# Fitting a minibinder to a DUF4240 domain

The surface this binder covers is built mostly from helices, with hydrophobic and aromatic side chains lying among acidic and other polar ones. It belongs to a DUF4240 domain-containing protein from Gammaproteobacteria. All structures and binding effects described here come from computation, and none is an experimental result.

Target sequence: MTLPPDEICRFDREYRLKLVQSYRWDLWGAAYLINGGCSDDGFDYFRDFLISEGKEVFESALAHPDSLSSLAELEDAELEDFRYVIGEAYEQLVGEELPIADIDYPNEPAGEEWDEDDLQELFPKLAALYE

Starting binder, 93 residues: SSQKETILNLVVLLFRLDFISEEEQKKLAQIIIEIVKNKIEDEEIKEELVEILEAMKSGELKVTPGAAMEEQIELRDELMEELGYEFPFSKHR

Folding the sequences together gives this model.
């Protein structure tokens, strides 16, 4: 059934797919350099930040996380709660909880886990900019 | 946050995130307009939300991705302040 609320659910699904796509060790390494450390929760909020920066920044970061050095020096690359905006608005507009998107969330980040000591070699531009 | 602020957050997100096509953005914006007209009881909030959504649909009001020029970021923030809305994301320094 293709009722108008279904389009909001489709938009939410697209957002959630971007969160899955960016769940990667290399992007976590970039977040670690940018924010001076990065917990699990910090990396969640970092990915919301990446999505909020738009398609060009998001896709460039996926291809080459060190490309984030091209942004102005970031103070706090985290957007806590940004991902919940869609569900909150859905409830206000529809009067029901947003249905859970049917997405297979990975248990672990994709790619190779890094050692903190190797981040400067992996991401030399970010390391030079953020220490 | 207020009903107006919550709905504005979705609207800003919709037009900030250019990973869906312009046609899909306009389609979803029209859906939100219809829901607002039918569900929002406060006439002032309803009229304001519809005006914003129509302006975004037509291209009169633009919200650009965060990598946009600082001028566009400042314009967005000024418009959100005038509309009584603060977008919940970090600004570049």
């Amino acid at each position: 059934m293709t009722l108008p609320p279904d389009e909001i659910c489709r938009f939410d699904r697209e957002y959630r797919l971007k969160l899955v796509q960016s769940y990667r060790w290399d992007l976590w390494g970039a977040a670690y350099l940018i924010n001076g450390g990065c917990s699990d929760d910090g990396f969640d909020y970092f990915r919301d930040f990446l999505i909020s920066e738009g398609k060009e920044v998001f896709e460039s970061a996926l291809a080459h996380p060190d490309s984030l050095s091209s942004l102005a020096e970031l103070e706090d690359a985290e957007l806590e709660d940004f991902r919940y905006v869609i569900g909150e608005a859905y409830e206000q507009l529809v009067g029901e909880e947003l249905p859970i998107a049917d997405i297979d969330y990975p248990n672990e980040p994709a790619g190779e886990e890094w050692d903190e000591d190797d981040l400067q070699e992996l991401f030399p531009k970010l390391a030079a900019l953020y220490e | 946050s207020s009903q107006k602020e919550t709905i504005l957050n979705l609207v800003v997100l919709l037009f900030r995130l250019d990973f869906i096509s312009e046609e899909e953005q306009k389609k979803l914006a029209q859906i939100i307009i219809e829901i607002v007209k039918n569900k929002i009881e406060d006439e002032e909030i309803k009229e304001e939300l519809v005006e914003i959504l129509e302006a975004m649909k037509s291209g009169e009001l633009k919200v650009t991705p965060g990598a946009a020029m600082e001028e566009q970021i400042e314009l967005r923030d000024e418009l959100m302040e005038e509309l009584g809305y603060e977008f919940p994301f970090s600004k570049h320094r």

Each step mutates the incumbent, meaning the best design up to that point, and the mutations are kept only if the variant replaces it. Mutated residues always belong to the binder.

## The end of the first helix and the face of the second

Is Asp18Leu + Lys39Tyr likely to improve, impair or maintain binding? It likely impairs it severely, and both mutations are dropped. In the incumbent, the loop residue Asp18 rests against target Lys55 and hydrogen-bonds to its backbone, while Lys39 in the second helix only grazes target Leu93. The variant cannot be placed reliably on the target. Leucine's side chain forms no hydrogen bonds, which may matter, but either mutation could be responsible.

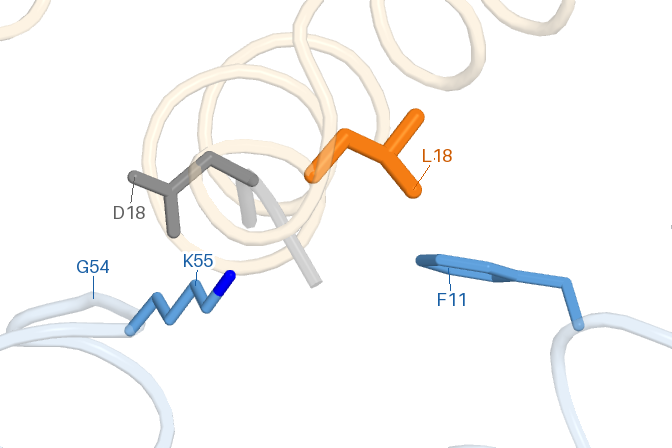
Asp18Leu near target Phe11, Gly54 and Lys55, with the old side chain gray, the new one orange and target residues blue. In every panel, a dashed line is a polar contact in that particular model; the text goes by what most predictions agree on, which may be fewer bonds.

Is the Leu28Tyr + Ile31Val variant an upgrade or a downgrade? A predicted downgrade, so the starting design stays. In the second helix, Leu28 lies against target Glu7, Ile8 and Phe11, and Ile31 against Pro4 and Glu7. This variant also lacks a dependable pose. Enlarging one side chain while shortening its neighbor may spoil the fit of this helix face.

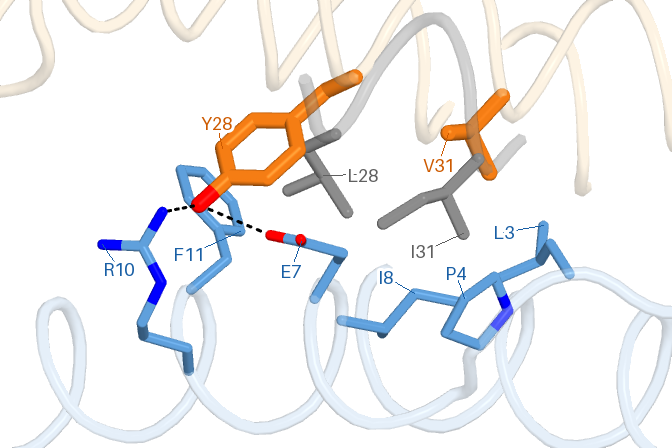
Leu28Tyr + Ile31Val beside target Pro4, Glu7, Ile8 and Phe11.

If the incumbent acquires Leu17Thr, which way does binding move? Sharply upward, most likely, and the variant becomes the incumbent. Leu17, at the end of the first helix, touches target Tyr15 and Ile51, whereas threonine keeps only Ile51. Elsewhere, binder Gln3 reaches target Gln92, Asn9 reaches Phe82 and Ile32 reaches Leu93, although Ile20 leaves Phe11 and Pro65 leaves Gly54. One reading is that the smaller side chain lets the whole helix settle more comfortably.

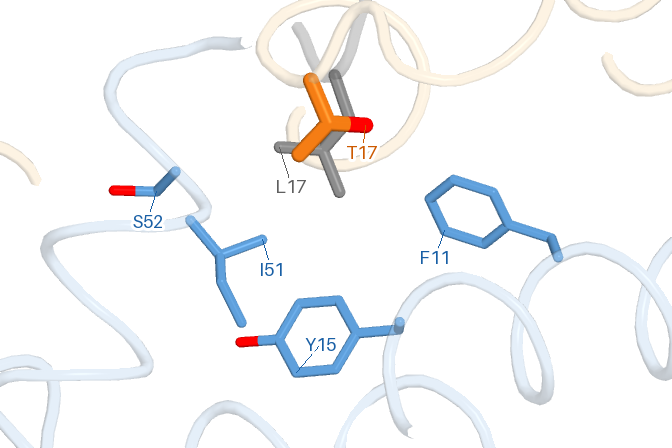
Leu17Thr with target Phe11, Tyr15, Ile51 and Ser52.

## Along the first helix and across to target Glu7

Does binding rise after Leu13Met? No, it is predicted to fall, and leucine stays. Leu13, in the first helix, meets target Tyr15, Phe82 and Val85, and the flexible methionine adds Phe11 and Ile86. Binder Arg16 gains hydrogen bonds to target Ser52 and Gly54, while Gln3, Asn9 and Pro65 each lose a contact. With changes in both directions, the contacts offer no clear explanation.

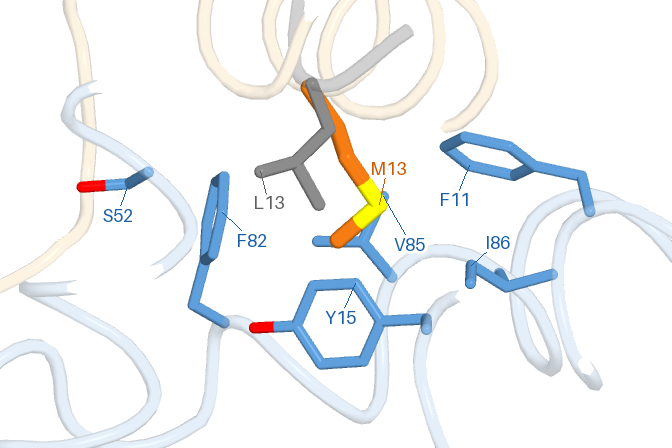
Leu13Met among target Phe11, Tyr15, Phe82, Val85 and Ile86.

Should Ile7Arg + Asp18Gly improve, impair or maintain binding? It likely impairs it badly, and the pair is discarded. Ile7 in the first helix leans on target Leu93, and Asp18 sits against Gly54 and Lys55, hydrogen-bonding to the latter's backbone. Neither replacement holds a lasting contact, and the binder shifts. A charge beside a leucine and a more flexible loop are both plausible causes.

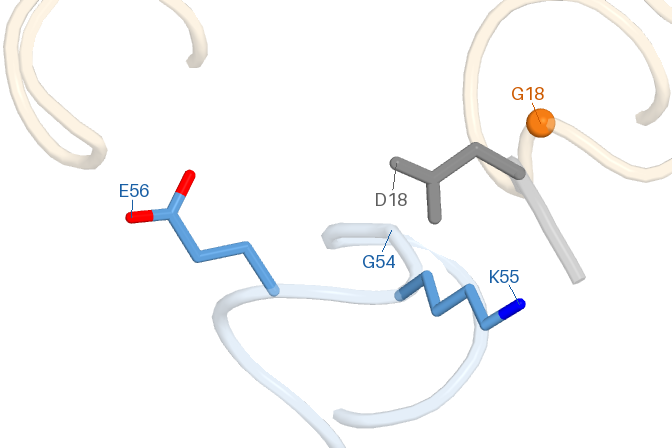
Asp18Gly beside target Gly54, Lys55 and Glu56.

Does Lys27His count as an upgrade or a downgrade? Neither: the prediction is a sideways move, so lysine remains. Lys27 in the second helix only brushes target Glu7 in this incumbent. Histidine sits more closely against it, and binder Arg16 picks up Ser52. A mostly neutral ring near the glutamate appears to offer no net advantage.

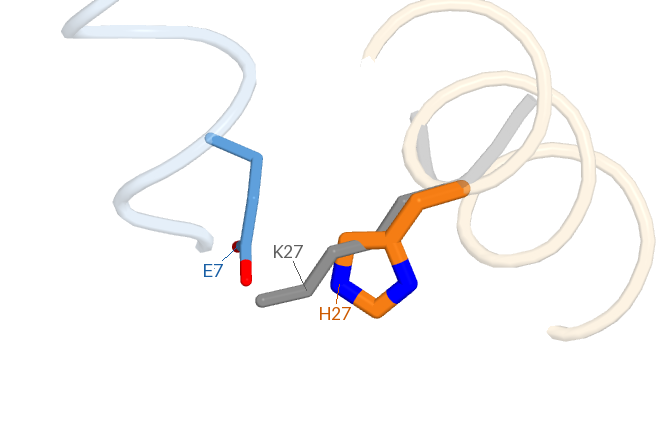
Lys27His next to target Glu7.

Suppose the incumbent takes on Gln3Phe: where does binding go? Downward, most likely, so glutamine is retained. Gln3, at the start of the first helix, touches target Gln92, and phenylalanine extends this to Leu93. Binder Ile20, Ser90 and His92 also gain contacts, which leaves the decline unexplained. Perhaps this edge position is too exposed to suit an aromatic ring.

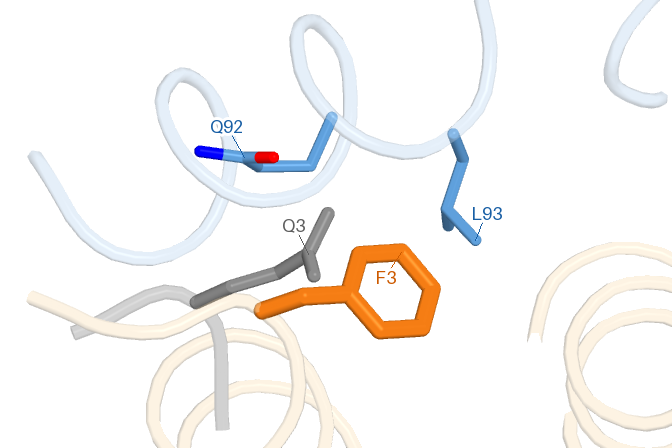
Gln3Phe with target Gln92 and Leu93.

Is binding higher after Asn9Tyr + Lys27His? No, it is expected to fall steeply, and neither is kept. Asn9 in the first helix fits against target Phe82 and Val85, but tyrosine merely skims Val85. His27 hydrogen-bonds to Glu7, while binder Pro65, Pro88 and Phe89 lose contacts. Since Lys27His alone changes little, suspicion falls on the tyrosine, which may be too bulky here.

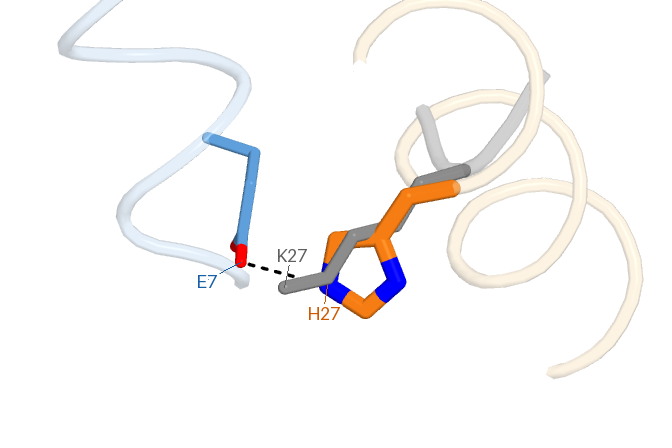
Lys27His and target Glu7, as modelled in the double mutant.

Would Leu14Ile + Lys27Arg improve, impair or maintain binding? It likely improves it, and both mutations join Thr17 in the new incumbent. Ile14 in the first helix preserves leucine's contact with target Phe11, and Arg27 turns a glancing touch on Glu7 into a salt bridge. Around them, binder Arg16 gains target Ser52, Thr17 gains Phe82 and Ile20 regains Phe11, while Asn9, Leu10 and Pro88 each give up a contact. Arginine's long reach and positive charge suit a glutamate, but the credit cannot be divided between the mutations.

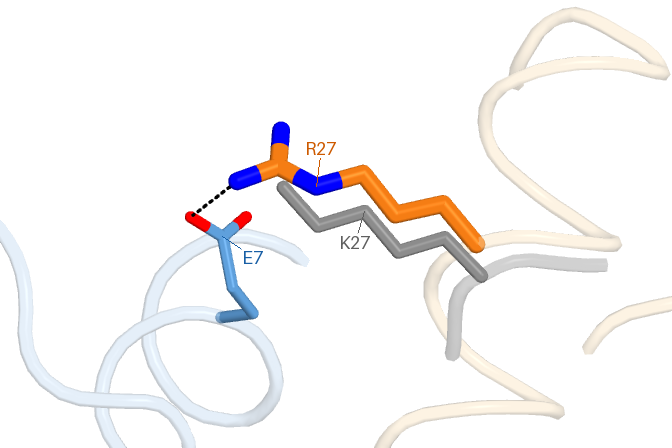
Lys27Arg facing target Glu7.

## The hydrophobic patch from target Phe11 to Leu93

Is Ile20Phe an upgrade or a downgrade for binding? A downgrade in the model, so isoleucine stays. Ile20, in the loop after the first helix, touches target Phe11, and the ring spreads onto Arg10 and Glu14 too. Binder Glu24 gains a salt bridge with target Arg10, but Leu13 and Phe89 lose Val85, and Thr17 loses Phe82. The added bulk may draw the binder away from that side of the patch.

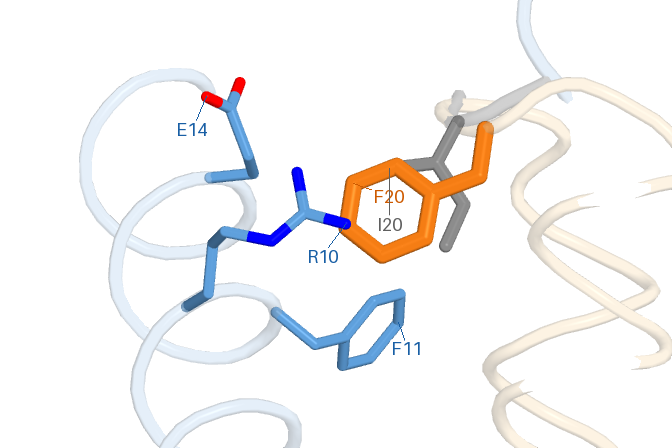
Ile20Phe against target Arg10, Phe11 and Glu14.

If the present incumbent acquires Leu13Met, which way does binding move? Probably nowhere, and the mutation is left out. Leu13 now reaches target Phe11, Tyr15, Phe82, Val85 and Ile86, and methionine touches the same set. Binder Leu10 gains Phe11, while Arg27 loses its salt bridge. Methionine seems to offer nothing over leucine in either background.

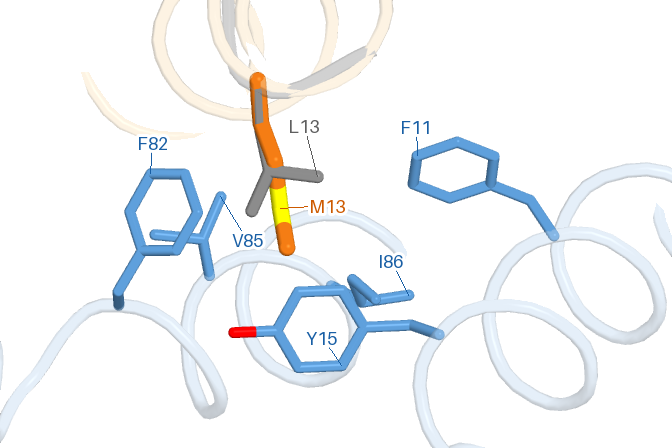
Leu13Met surrounded by target Phe11, Tyr15, Phe82, Val85 and Ile86.

Does Thr6Leu raise binding? No, it is predicted to stay flat, and threonine remains. Thr6 in the first helix lies across target Glu88, Ala89 and Gln92. Leucine lets go of Ala89, while binder Phe89 picks up target Leu79. These partly polar surroundings may give little reward for extra hydrophobicity.

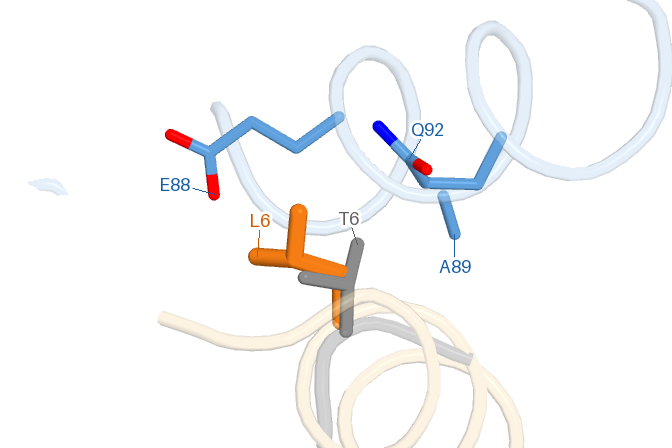
Thr6Leu beside target Glu88, Ala89 and Gln92.

Is Ile35Leu expected to improve, impair or maintain binding? It likely maintains it, leaving the incumbent unchanged. Either isomer at this second-helix position rests on target Leu93. Binder Lys39 also closes on Leu93, and the binder's tail trades a contact with Val85 for others with Asp76 and Leu79. The site appears indifferent to where the side chain branches.

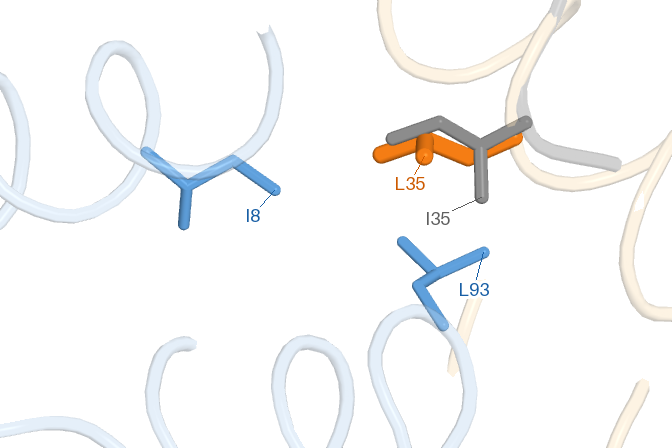
Ile35Leu near target Ile8 and Leu93.

Does Thr6Ile + Leu13Met make an upgrade or a downgrade? Neither, by prediction, and the pair is set aside. Ile6 keeps threonine's contacts with target Glu88, Ala89 and Gln92, Met13 keeps those of leucine, and binder Leu10 gains Phe11. Since Leu13Met alone is also neutral in this background, the hydroxyl of Thr6 seems dispensable.

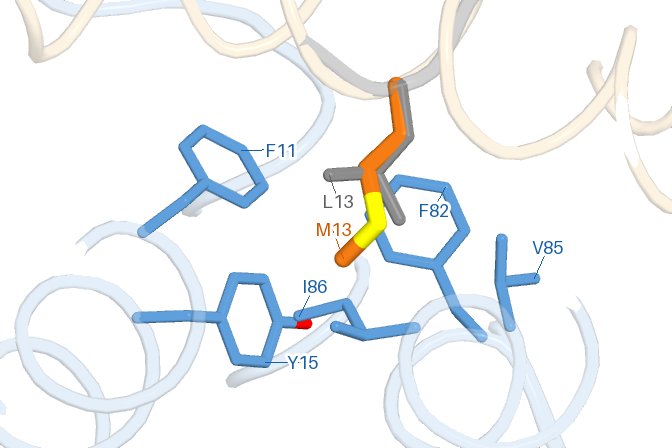
Leu13Met with target Phe11, Tyr15, Phe82, Val85 and Ile86 in the variant that also carries Thr6Ile.

## Target Ile51 to Lys55 and the neighboring helix

Given Arg16His + Pro65Tyr, in which direction does binding move? Downward, most likely, so neither is adopted. Arg16 in the first helix lies against target Ser52, hydrogen-bonds to its backbone and forms a salt bridge with Glu53. Histidine keeps the Ser52 interactions but not the bridge, and tyrosine only grazes Glu53, where the loop residue Pro65 sits snugly. Either loss could account for the drop.

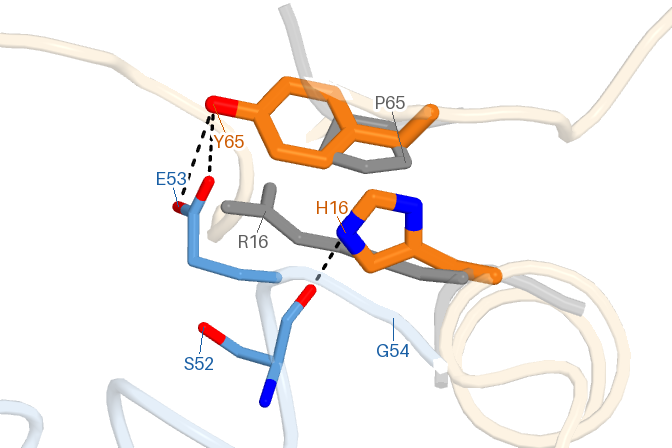
Arg16His + Pro65Tyr along target Ser52, Glu53 and Gly54.

Does binding increase with Arg16Tyr + Phe19Trp? No, it is predicted to fall a long way, and the incumbent stands. Tyr16 loses both the hydrogen bond and the salt bridge. The loop residue Phe19 nestles among target Phe11, Glu14, Tyr15, Lys18 and Ile51. Tryptophan keeps Lys18 and Ile51, hydrogen-bonding to the Ile51 backbone, but swings toward Gly54, Lys55 and Phe58. The binder shifts, and Thr17 loses its backbone hydrogen bond with target Lys55. The larger ring may not fit the original niche.

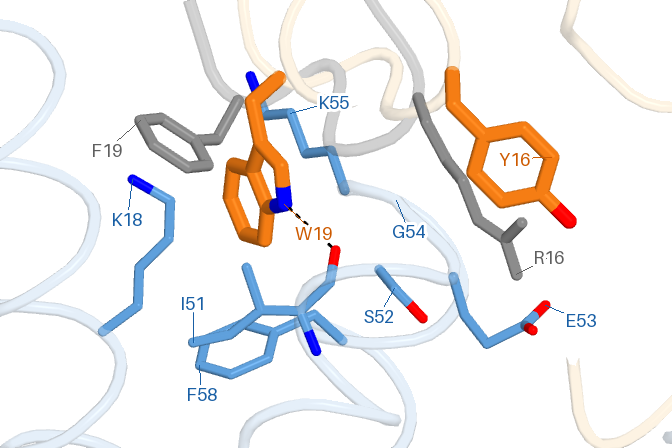
Phe19Trp + Arg16Tyr with target Lys18, Ile51 through Lys55, and Phe58.

Will Phe19Tyr + Lys39Trp improve, impair or maintain binding? It likely impairs it greatly, and both are rejected. Tyr19 retains phenylalanine's neighbors and adds hydrogen bonds to the backbone of target Phe11 and Tyr15. Trp39 covers Gln92 and Leu93, where lysine hardly reaches Leu93, and binder Gln3 loses its hydrogen bond to Gln92. The contacts do not explain so large a fall, though burying a hydroxyl or crowding Gln92 could contribute.

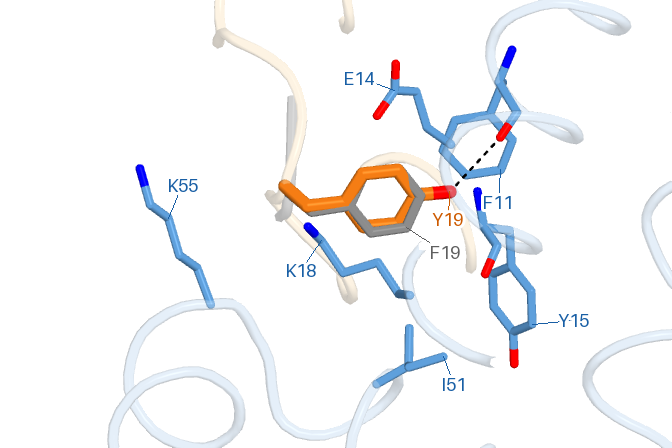
Phe19Tyr among target Phe11, Glu14, Tyr15, Lys18 and Ile51.

Is the Arg16Tyr + Pro65Ala variant an upgrade or a downgrade? A computed downgrade, and it is not carried forward. Ala65 still touches target Glu53, but Tyr16 only brushes Ser52 and Gly54, without arginine's hydrogen bond or salt bridge. Every variant that replaces Arg16 loses that bridge and is predicted to bind less well. This suggests the charge matters, although each also carries another mutation.

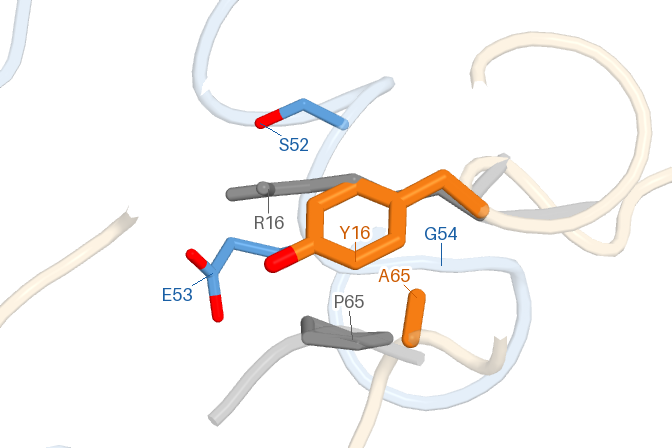
Arg16Tyr + Pro65Ala beside target Ser52, Glu53 and Gly54.

If the incumbent receives Ile14Glu + Asp18Asn, where does binding head? Far downward, most likely, so the incumbent is retained. Glu14 still touches target Phe11, and Asn18 is as loosely associated with Lys55 as the aspartate is. Binder Phe19, however, comes away from target Phe11, Glu14 and Tyr15. A carboxylate in this hydrophobic cluster is the more plausible disturbance, though the asparagine may share the blame.

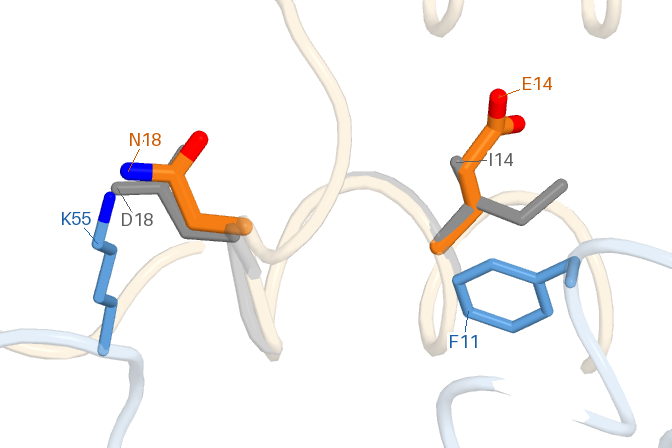
Ile14Glu + Asp18Asn near target Phe11 and Lys55.

## The resulting complex

The best design carries Leu14Ile + Leu17Thr + Lys27Arg. It is predicted to bind far better than the starting design, and its interface is modelled with confidence.

Its sequence: SSQKETILNLVVLIFRTDFISEEEQKRLAQIIIEIVKNKIEDEEIKEELVEILEAMKSGELKVTPGAAMEEQIELRDELMEELGYEFPFSKHR

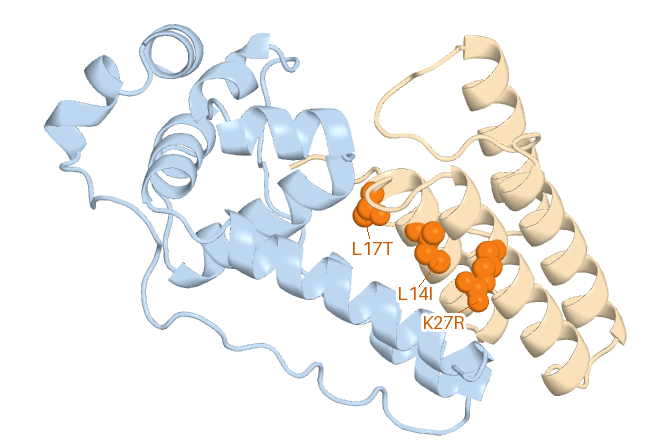
The whole final complex, with the target pale blue, the binder pale orange and the side chains that differ from the start as orange spheres.

## What this target wants from a binder

The predictions favor a hydrophobic center of moderately sized side chains. Binder Leu10, Leu13, Ile14, Phe19, Ile20 and Leu28 together cover the patch around target Phe11, Tyr15, Phe82 and Ile86, while Ile7, Ile32 and Ile35 gather on Leu93. Position 17, against target Ile51, does best with threonine in place of the larger leucine, the clearest gain from a single mutation.

At the rim, the predictions favor positive charges facing target glutamates, with Arg16 at Glu53 and Arg27 at Glu7, though neither arginine's contribution is isolated. They also support keeping Gln3 beside target Gln92 and Asp18 beside Lys55, the latter on evidence from paired mutations only. Positions 6 and 35 tolerate the aliphatic swaps tried.

They argue against new aromatic bulk at positions 3 and 20, and probably 9. Less certainly, they also discourage larger rings at 19, aromatics at 28 and 39, and charges at 7 and 14. Touching more of this surface often brings no predicted gain, so choose side chains that fit without displacing their neighbors.